Client: The target is isopentenyl-diphosphate delta-isomerase from Chitinophagaceae.

Target sequence: MPARIRLLKLSTIYLYSMEAQVILVNEQDEATGVMEKMEAHRKGLLHRAFSVFIMNDAGEMLLQQRALDKYHSGGLWTNTCCSHPLPGETVEAAAHRRLFEEMGFDCPLTGLFQFTYRTAFGNGLIEHEYDHVLSGTYNGVINPDPNEVNEYRYMSITAITQLLATQPTQFTSWFTLAFPKVIERLKV

Starting minibinder: QDELEDILDEFLLQLSLRFARFLRAVRRAHHHHHHHGGGSRFSFFHHHHHHRRAVRRLLRNFLRYAALLLKRYIEKVAEYRARQRRRRR

Here is the predicted structure of the unmutated complex.
Amino acid sequence: MPARIRLLKLSTIYLYSMEAQVILVNEQDEATGVMEKMEAHRKGLLHRAFSVFIMNDAGEMLLQQRALDKYHSGGLWTNTCCSHPLPGETVEAAAHRRLFEEMGFDCPLTGLFQFTYRTAFGNGLIEHEYDHVLSGTYNGVINPDPNEVNEYRYMSITAITQLLATQPTQFTSWFTLAFPKVIERLKV
Amino acid sequence: QDELEDILDEFLLQLSLRFARFLRAVRRAHHHHHHHGGGSRFSFFHHHHHHRRAVRRLLRNFLRYAALLLKRYIEKVAEYRARQRRRRR
């Protein structure tokens, strides 16, 4: 059964606090605590995250351009959706929730692999994540949240590969790390 | 207790979590307004216009999400009811 936060048993103050937290983990993805998201990034602490990669039936990958005012990597192109589970939330549940919030759709998701990465952003923030990579297929209507997503685009694997080789700074650091692994596992 | 209750709980949880994010964003916008407290009447008017525009944008985005989430909830209920009719026939 997917873990779920029961709304009727939680106060508004508790939900307000929880919405901004991430799950701290060790290198084996075992939960060690919770922390406010910005503090975890300021301290560079390892926390659980996920990345969603959506393909259409034409074999194109759905990319998003992050909104310009995101706290890091604003305006850069990346995979379909990435975020963090809330305390008590499974990665699968969080991926479905955030995919719907960011892109306005949902679809079946399959876990592909996991990896840890660390990137310093130069504004004093450090992303240190145990990242769960998931994939899915979708061909329907996309309704992006304009506060999270500046633009979206389906792009062929060949085109993405060429852009990563010629214009890598247009993409998030985690996308450059994850993309080769994803296409290998999807055999595209 | 049943699948309909689970569908409602999911809708209410997601709506409430998104509302919590909206409240945090409004509070952040209000906090920045206080930090920019100007001494001039002209600066004060510019601050109020930016704050009201920011809050209106945040509310519109919340309502956009709430409408999408409500549509999803209605669709899930309809799918459940259709499955129940097929099982009875």

Consultant: Every structure and binding effect we discuss is a computed prediction, not a laboratory measurement.

Client: The first design is Leu69Phe, in the binder's second helix, where leucine packs against the target's Phe100. What happens?

Consultant: It is predicted to bind much more weakly, with no reliable placement on the target. The rigid ring may not fit the space leucine fills.

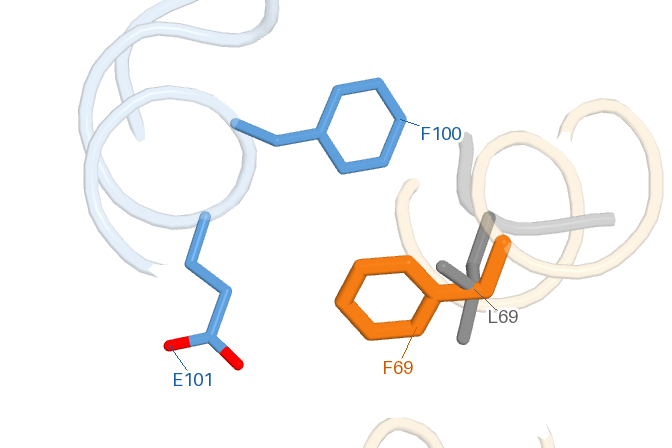
Leu69Phe beside the target's Phe100 and Glu101, with the old side chain gray, the new one orange and target residues blue. Here and below, any dashes link polar atoms that lie close in one sampled model; the description keeps to bonds found in a majority of the models.

Client: What about Arg64Trp with Arg72Lys? In that same helix, Arg64 touches the target's Pro146 and forms a salt bridge with Asp145, while Arg72 touches its Phe100 and pairs with Asp106.

Consultant: Predicted binding is far weaker, and the binder finds no convincing position. Tryptophan removes a charge and lysine shortens the reach, but either could be responsible.

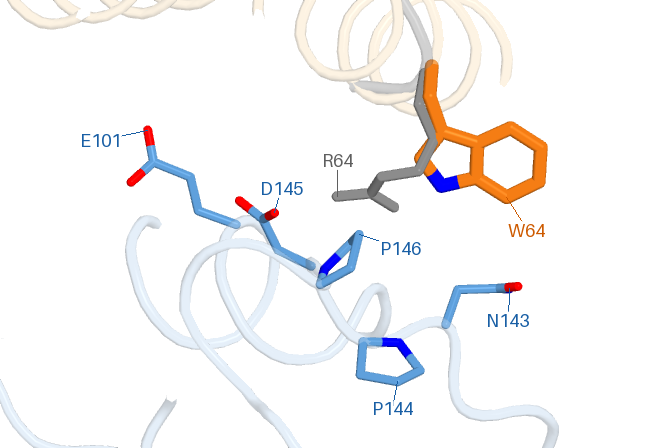
Arg64Trp, overlaid on the baseline pose, near the target's Asp145 and Pro146.

Client: And Leu69Trp with Arg72Ser? Both original residues rest on the target's Phe100, and Arg72 also pairs with its Asp106.

Consultant: This design is expected to bind much more weakly, again without a dependable pose. Tryptophan may crowd the site as phenylalanine seems to, though serine's contribution cannot be separated.

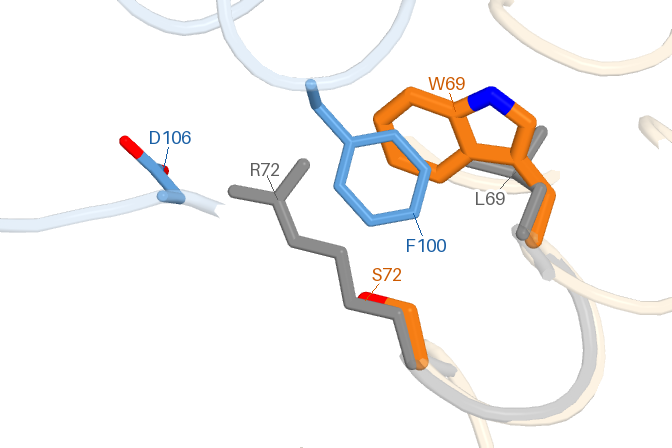
Arg72Ser and Leu69Trp, overlaid on the baseline pose, with the target's Phe100 and Asp106.

Client: In the first helix, try Arg21Met. Arginine forms salt bridges with the target's Glu19, Glu101 and Glu148, and lies near its positive Arg97 and Arg98.

Consultant: The prediction is much weaker binding, with no trustworthy pose. Methionine is long but neutral, so pairing with the glutamates probably outweighs any repulsion from the arginines.

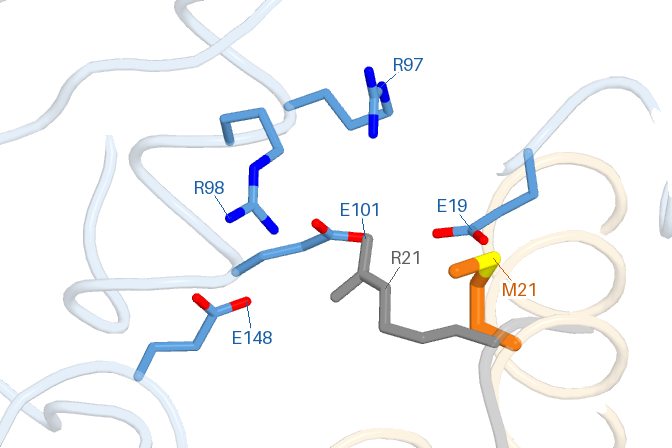
Arg21Met, overlaid on the baseline pose, among the target's Glu19, Glu101 and Glu148.

Client: How about Leu13Tyr with Leu17Val, also in the first helix? Leu13 only grazes the target's Arg4, Leu7 and Leu15, while Leu17 packs against its Leu86.

Consultant: Together they are predicted to bind far more weakly, leaving the placement uncertain. Tyrosine could be too bulky, or valine too short and poorly suited to a helix.

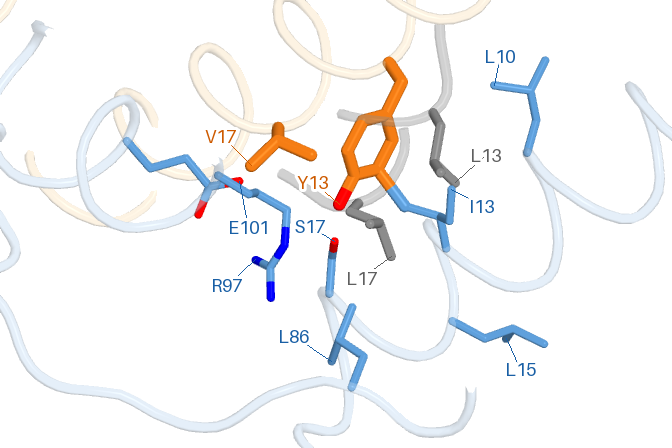
Leu13Tyr and Leu17Val near the target's Leu15, Leu86 and Arg97.

Client: Take Arg21Ala with Arg64Gln. One arginine pairs with the target's glutamate cluster, the other with its Asp145.

Consultant: Modelled binding is much weaker. Ala21 just brushes the target's Glu101, Gln64 has no lasting contact, and the binder shifts, bringing its Gln14 to the target's Glu89 and Ala93. Losing charged anchors on both helices plausibly lets it slide.

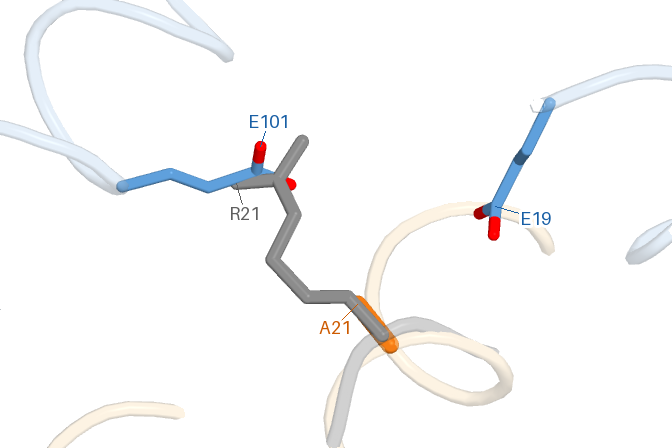
Arg21Ala, with the old binder overlaid on the new pose, near the target's Glu19 and Glu101.

Client: What of Arg64Ala with Leu69Val? Arg64 meets the target's loop at Asp145 and Pro146, and Leu69 meets its Phe100.

Consultant: That design is predicted to bind more weakly. Val69 still touches the target's Phe100, but Ala64 leaves the loop, and the binder moves, losing contacts with the target's Tyr16, Glu19 and Ala20. The missing salt bridge is a possible cause, as is the smaller valine.

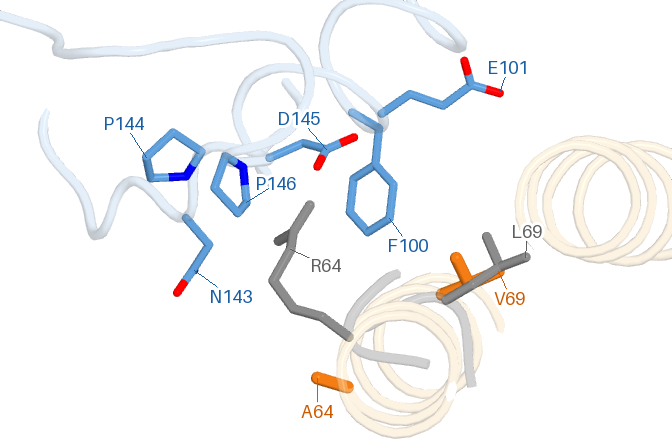
Arg64Ala and Leu69Val with the target's Phe100, Asp145 and Pro146.

Client: Next is Tyr65Phe, in the second helix. Tyrosine lies against the target's Phe100 and Glu101.

Consultant: It is predicted to bind more tightly and becomes the baseline. Phenylalanine keeps both contacts, and the binder's Arg24 gains a salt bridge to the target's Glu19. The ring apparently suffices, and dropping the hydroxyl may avoid burying an unpartnered polar group.

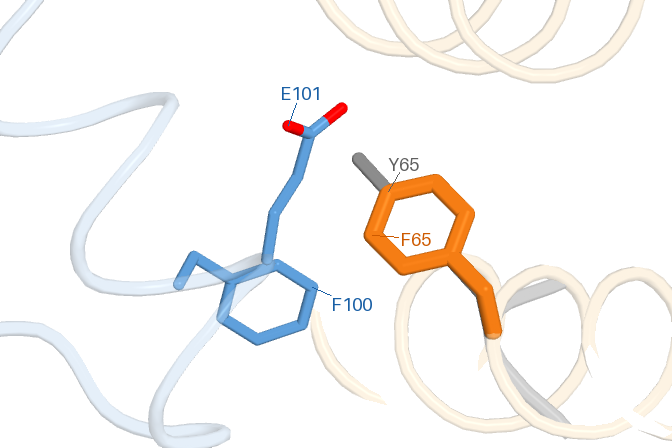
Tyr65Phe against the target's Phe100 and Glu101.

Client: On that baseline, what does Arg18Lys do? This first-helix arginine pairs with the target's Asp145.

Consultant: Tighter binding is predicted, so Lys18 joins Phe65 in the baseline. It keeps the bridge to the target's Asp145 while also touching and pairing with Glu101. Its compact charged tip may fit better between the two acids.

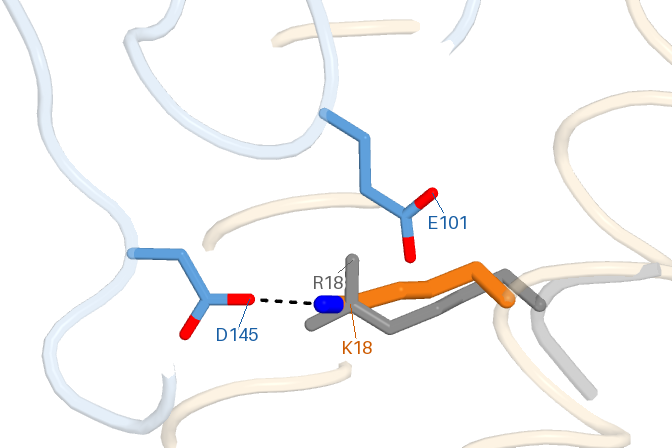
Arg18Lys with the target's Glu101 and Asp145.

Client: And Glu10Arg, earlier in that helix? The glutamate has no consistent contact with the target.

Consultant: The design is expected to bind more weakly. Arg10 makes no stable contact either, yet the binder's Lys18 loses its hold on the target's Glu101. Direct contacts don't explain this.

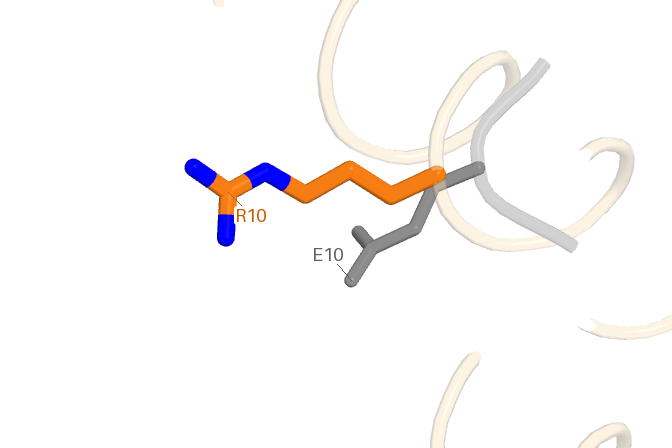
Glu10Arg, with no target residue close enough to draw.

Client: Consider Leu17Ser. In this baseline, leucine packs against the target's Leu86 and Arg97.

Consultant: Predicted binding weakens sharply. Serine hydrogen-bonds to the target's Arg97 and Glu101, but the packing goes, as do the bridges from binder Lys18 to Glu101 and binder Arg24 to Glu19. New hydrogen bonds seem a poor trade for hydrophobic bulk here.

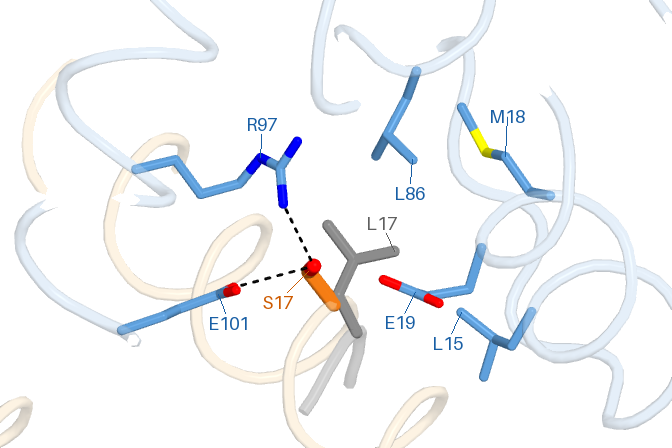
Leu17Ser near the target's Leu86, Arg97 and Glu101.

Client: What about Arg72His? Arginine touches the target's Phe100 and Asp106, forming a salt bridge with the latter.

Consultant: It is predicted to bind about as tightly, and the baseline keeps arginine. Histidine retains only the contact with the target's Phe100, suggesting that the salt bridge is dispensable.

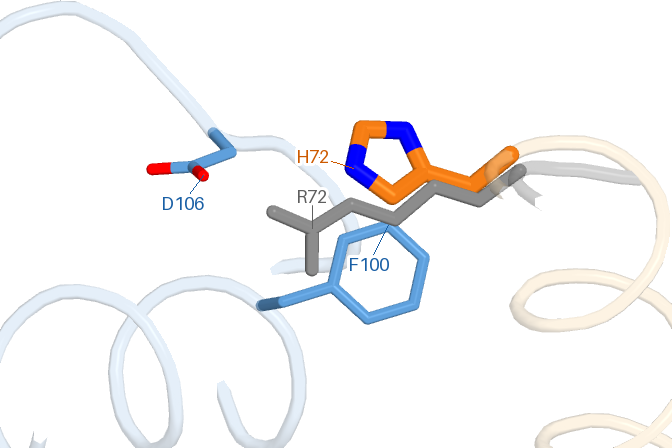
Arg72His beside the target's Phe100 and Asp106.

Client: Then Arg72Trp, replacing that same arginine beside the target's Phe100 and Asp106?

Consultant: Here the prediction is far weaker binding, without a credible pose. Since histidine is tolerated, tryptophan's bulk is a likelier problem than the lost charge.

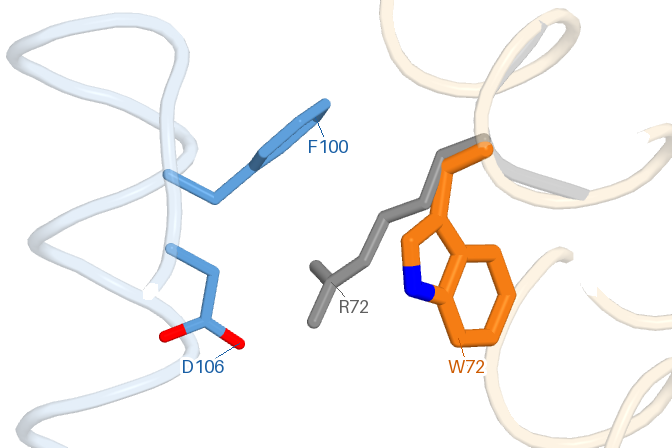
Arg72Trp, overlaid on the baseline pose, with the target's Phe100 and Asp106.

Client: How does Arg24Glu fare? This first-helix arginine packs on the target's Tyr16, hydrogen-bonds to that residue's backbone and pairs with Glu19.

Consultant: It is modelled as binding more weakly. Glutamate still touches the target's Tyr16, but the hydrogen bond and salt bridge vanish, and other contacts along the helix loosen. It cannot donate that bond and probably repels the target's Glu19.

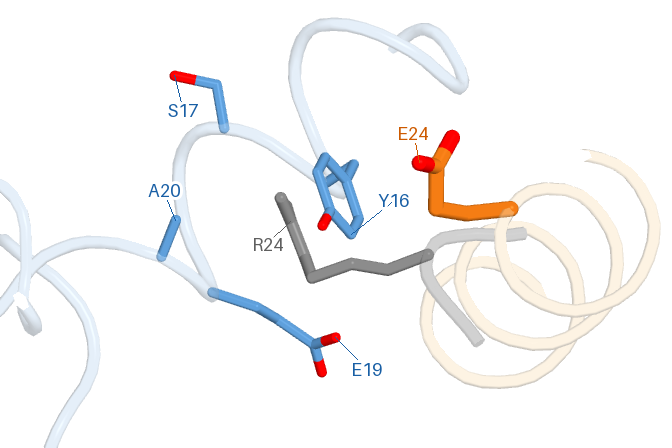
Arg24Glu near the target's Tyr16, Glu19 and Ala20.

Client: In the second helix, try Asn61Leu. Asparagine sits against the target's Pro146 and Asn147.

Consultant: Much weaker binding is predicted. The binder shifts, Leu61 only skims the target's Phe100, and binder Lys18 loses its bridge to Asp145. This largely polar loop may suit an amide better than a hydrophobic side chain.

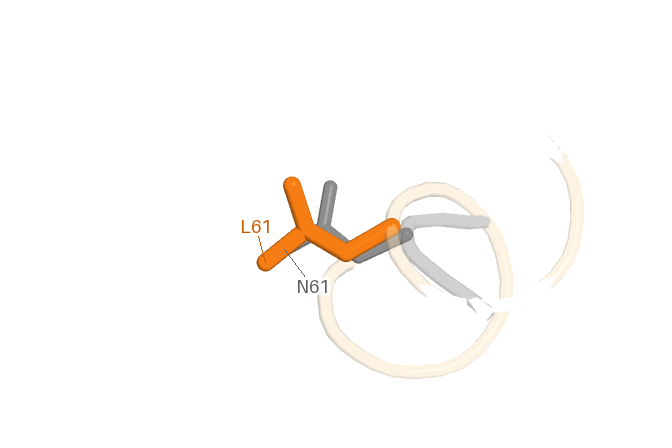
Asn61Leu, with the old binder overlaid on the new pose and no target residue close enough to draw.

Client: What does Arg21Met do with Phe65 and Lys18 present? Arginine still pairs with the target's Glu19, Glu101 and Glu148, and now also lies near its Lys37.

Consultant: Once more it is predicted to bind much more weakly, with no reliable placement. The retained changes apparently cannot replace that charge.

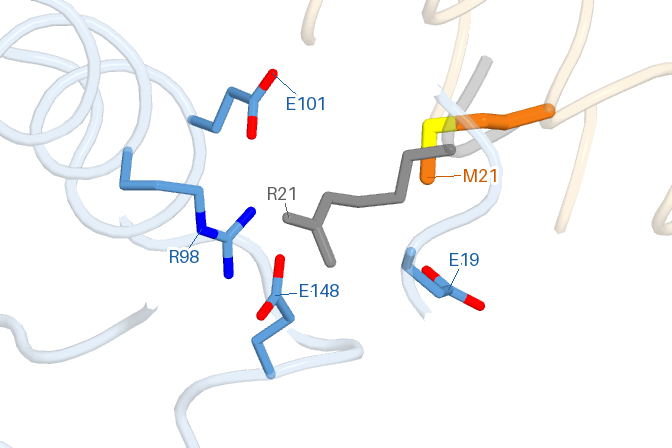
Arg21Met among the target's Glu19, Glu101 and Glu148.

Client: And Leu23Phe with Asn61Thr? First-helix Leu23 rests on the target's Tyr16, and Asn61 on its Pro146 and Asn147.

Consultant: Computed binding is far weaker. Phe23 still meets the target's Tyr16 and Thr61 hydrogen-bonds to its Asn147, but binder Lys18 lets go of Glu101. These contacts hardly explain so large a drop, and neither change can be singled out.

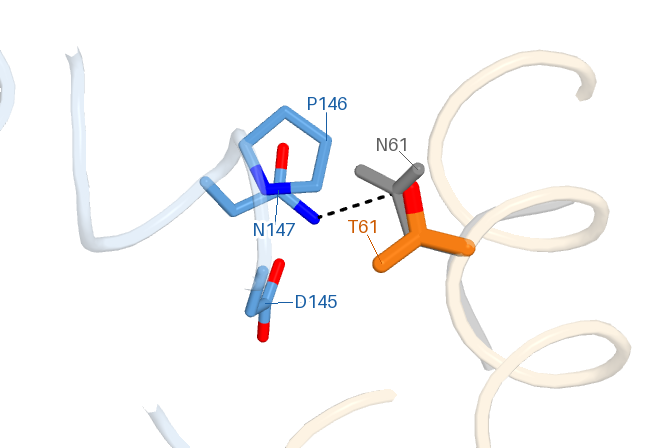
Asn61Thr beside the target's Asp145, Pro146 and Asn147.

Client: What about Gln14Trp with Ala67Arg? First-helix Gln14 touches the target's Arg97, while second-helix Ala67 has no regular contact.

Consultant: The pair is predicted to bind more tightly, and both changes are kept. Trp14 spreads across the target's His96, Arg97 and Phe100, Arg67 stays clear, and binder Arg72 stops packing on Asp106. The broad ring plausibly helps by covering more surface, though neither change appears alone.

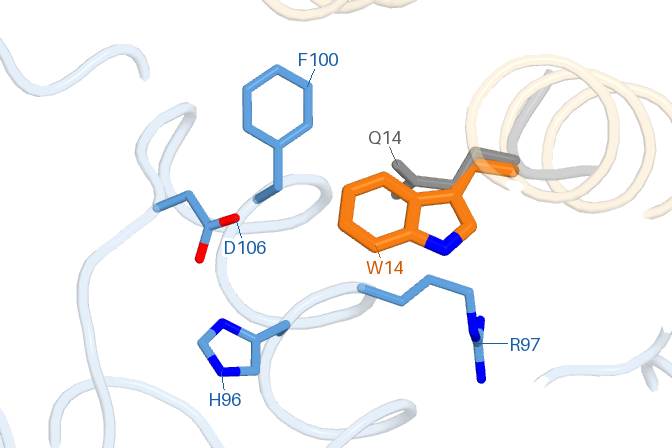
Gln14Trp against the target's His96, Arg97 and Phe100.

Client: Which design is best overall?

Consultant: This last one, carrying Gln14Trp, Arg18Lys, Tyr65Phe and Ala67Arg. It is predicted to bind much more tightly than the start, with a confidently modelled interface.

Final sequence: QDELEDILDEFLLWLSLKFARFLRAVRRAHHHHHHHGGGSRFSFFHHHHHHRRAVRRLLRNFLRFARLLLKRYIEKVAEYRARQRRRRR

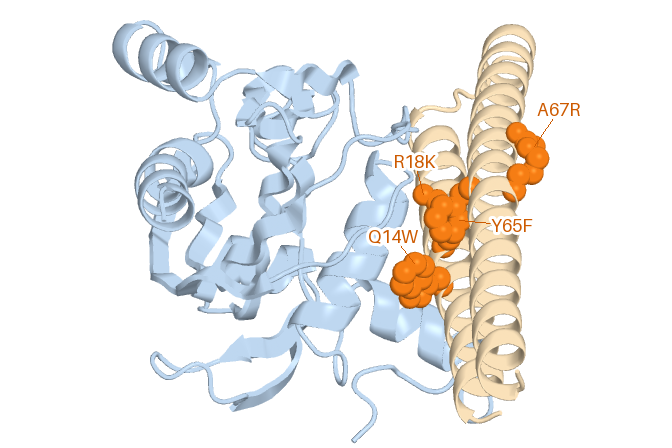
The final complex, with the target pale blue, the binder pale orange and side chains that differ from the start as orange spheres.

Client: So what does this target want from a binder?

Consultant: The predictions favor close hydrophobic packing beside well-placed positive charges. Around the target's Phe100, that means binder Phe65, Leu68 and Leu69, and probably Trp14, with Leu17 covering the target's Leu86 and Arg97.

For the target's acids, they favor binder Arg21 at Glu19 and Glu101, Lys18 between Glu101 and Asp145, and Arg24 by Glu19 and Tyr16. Binder Asn61 and Arg64 hold the target's Asp145 loop, although Arg64 is never changed alone. Position 72 accepts arginine or histidine.

They argue against phenylalanine at binder position 69, tryptophan at 72, losing the charge at 21, reversing it at 24, serine at 17 and leucine at 61. They also favor keeping binder Glu10, which pairs with the target's Arg4 in the final model.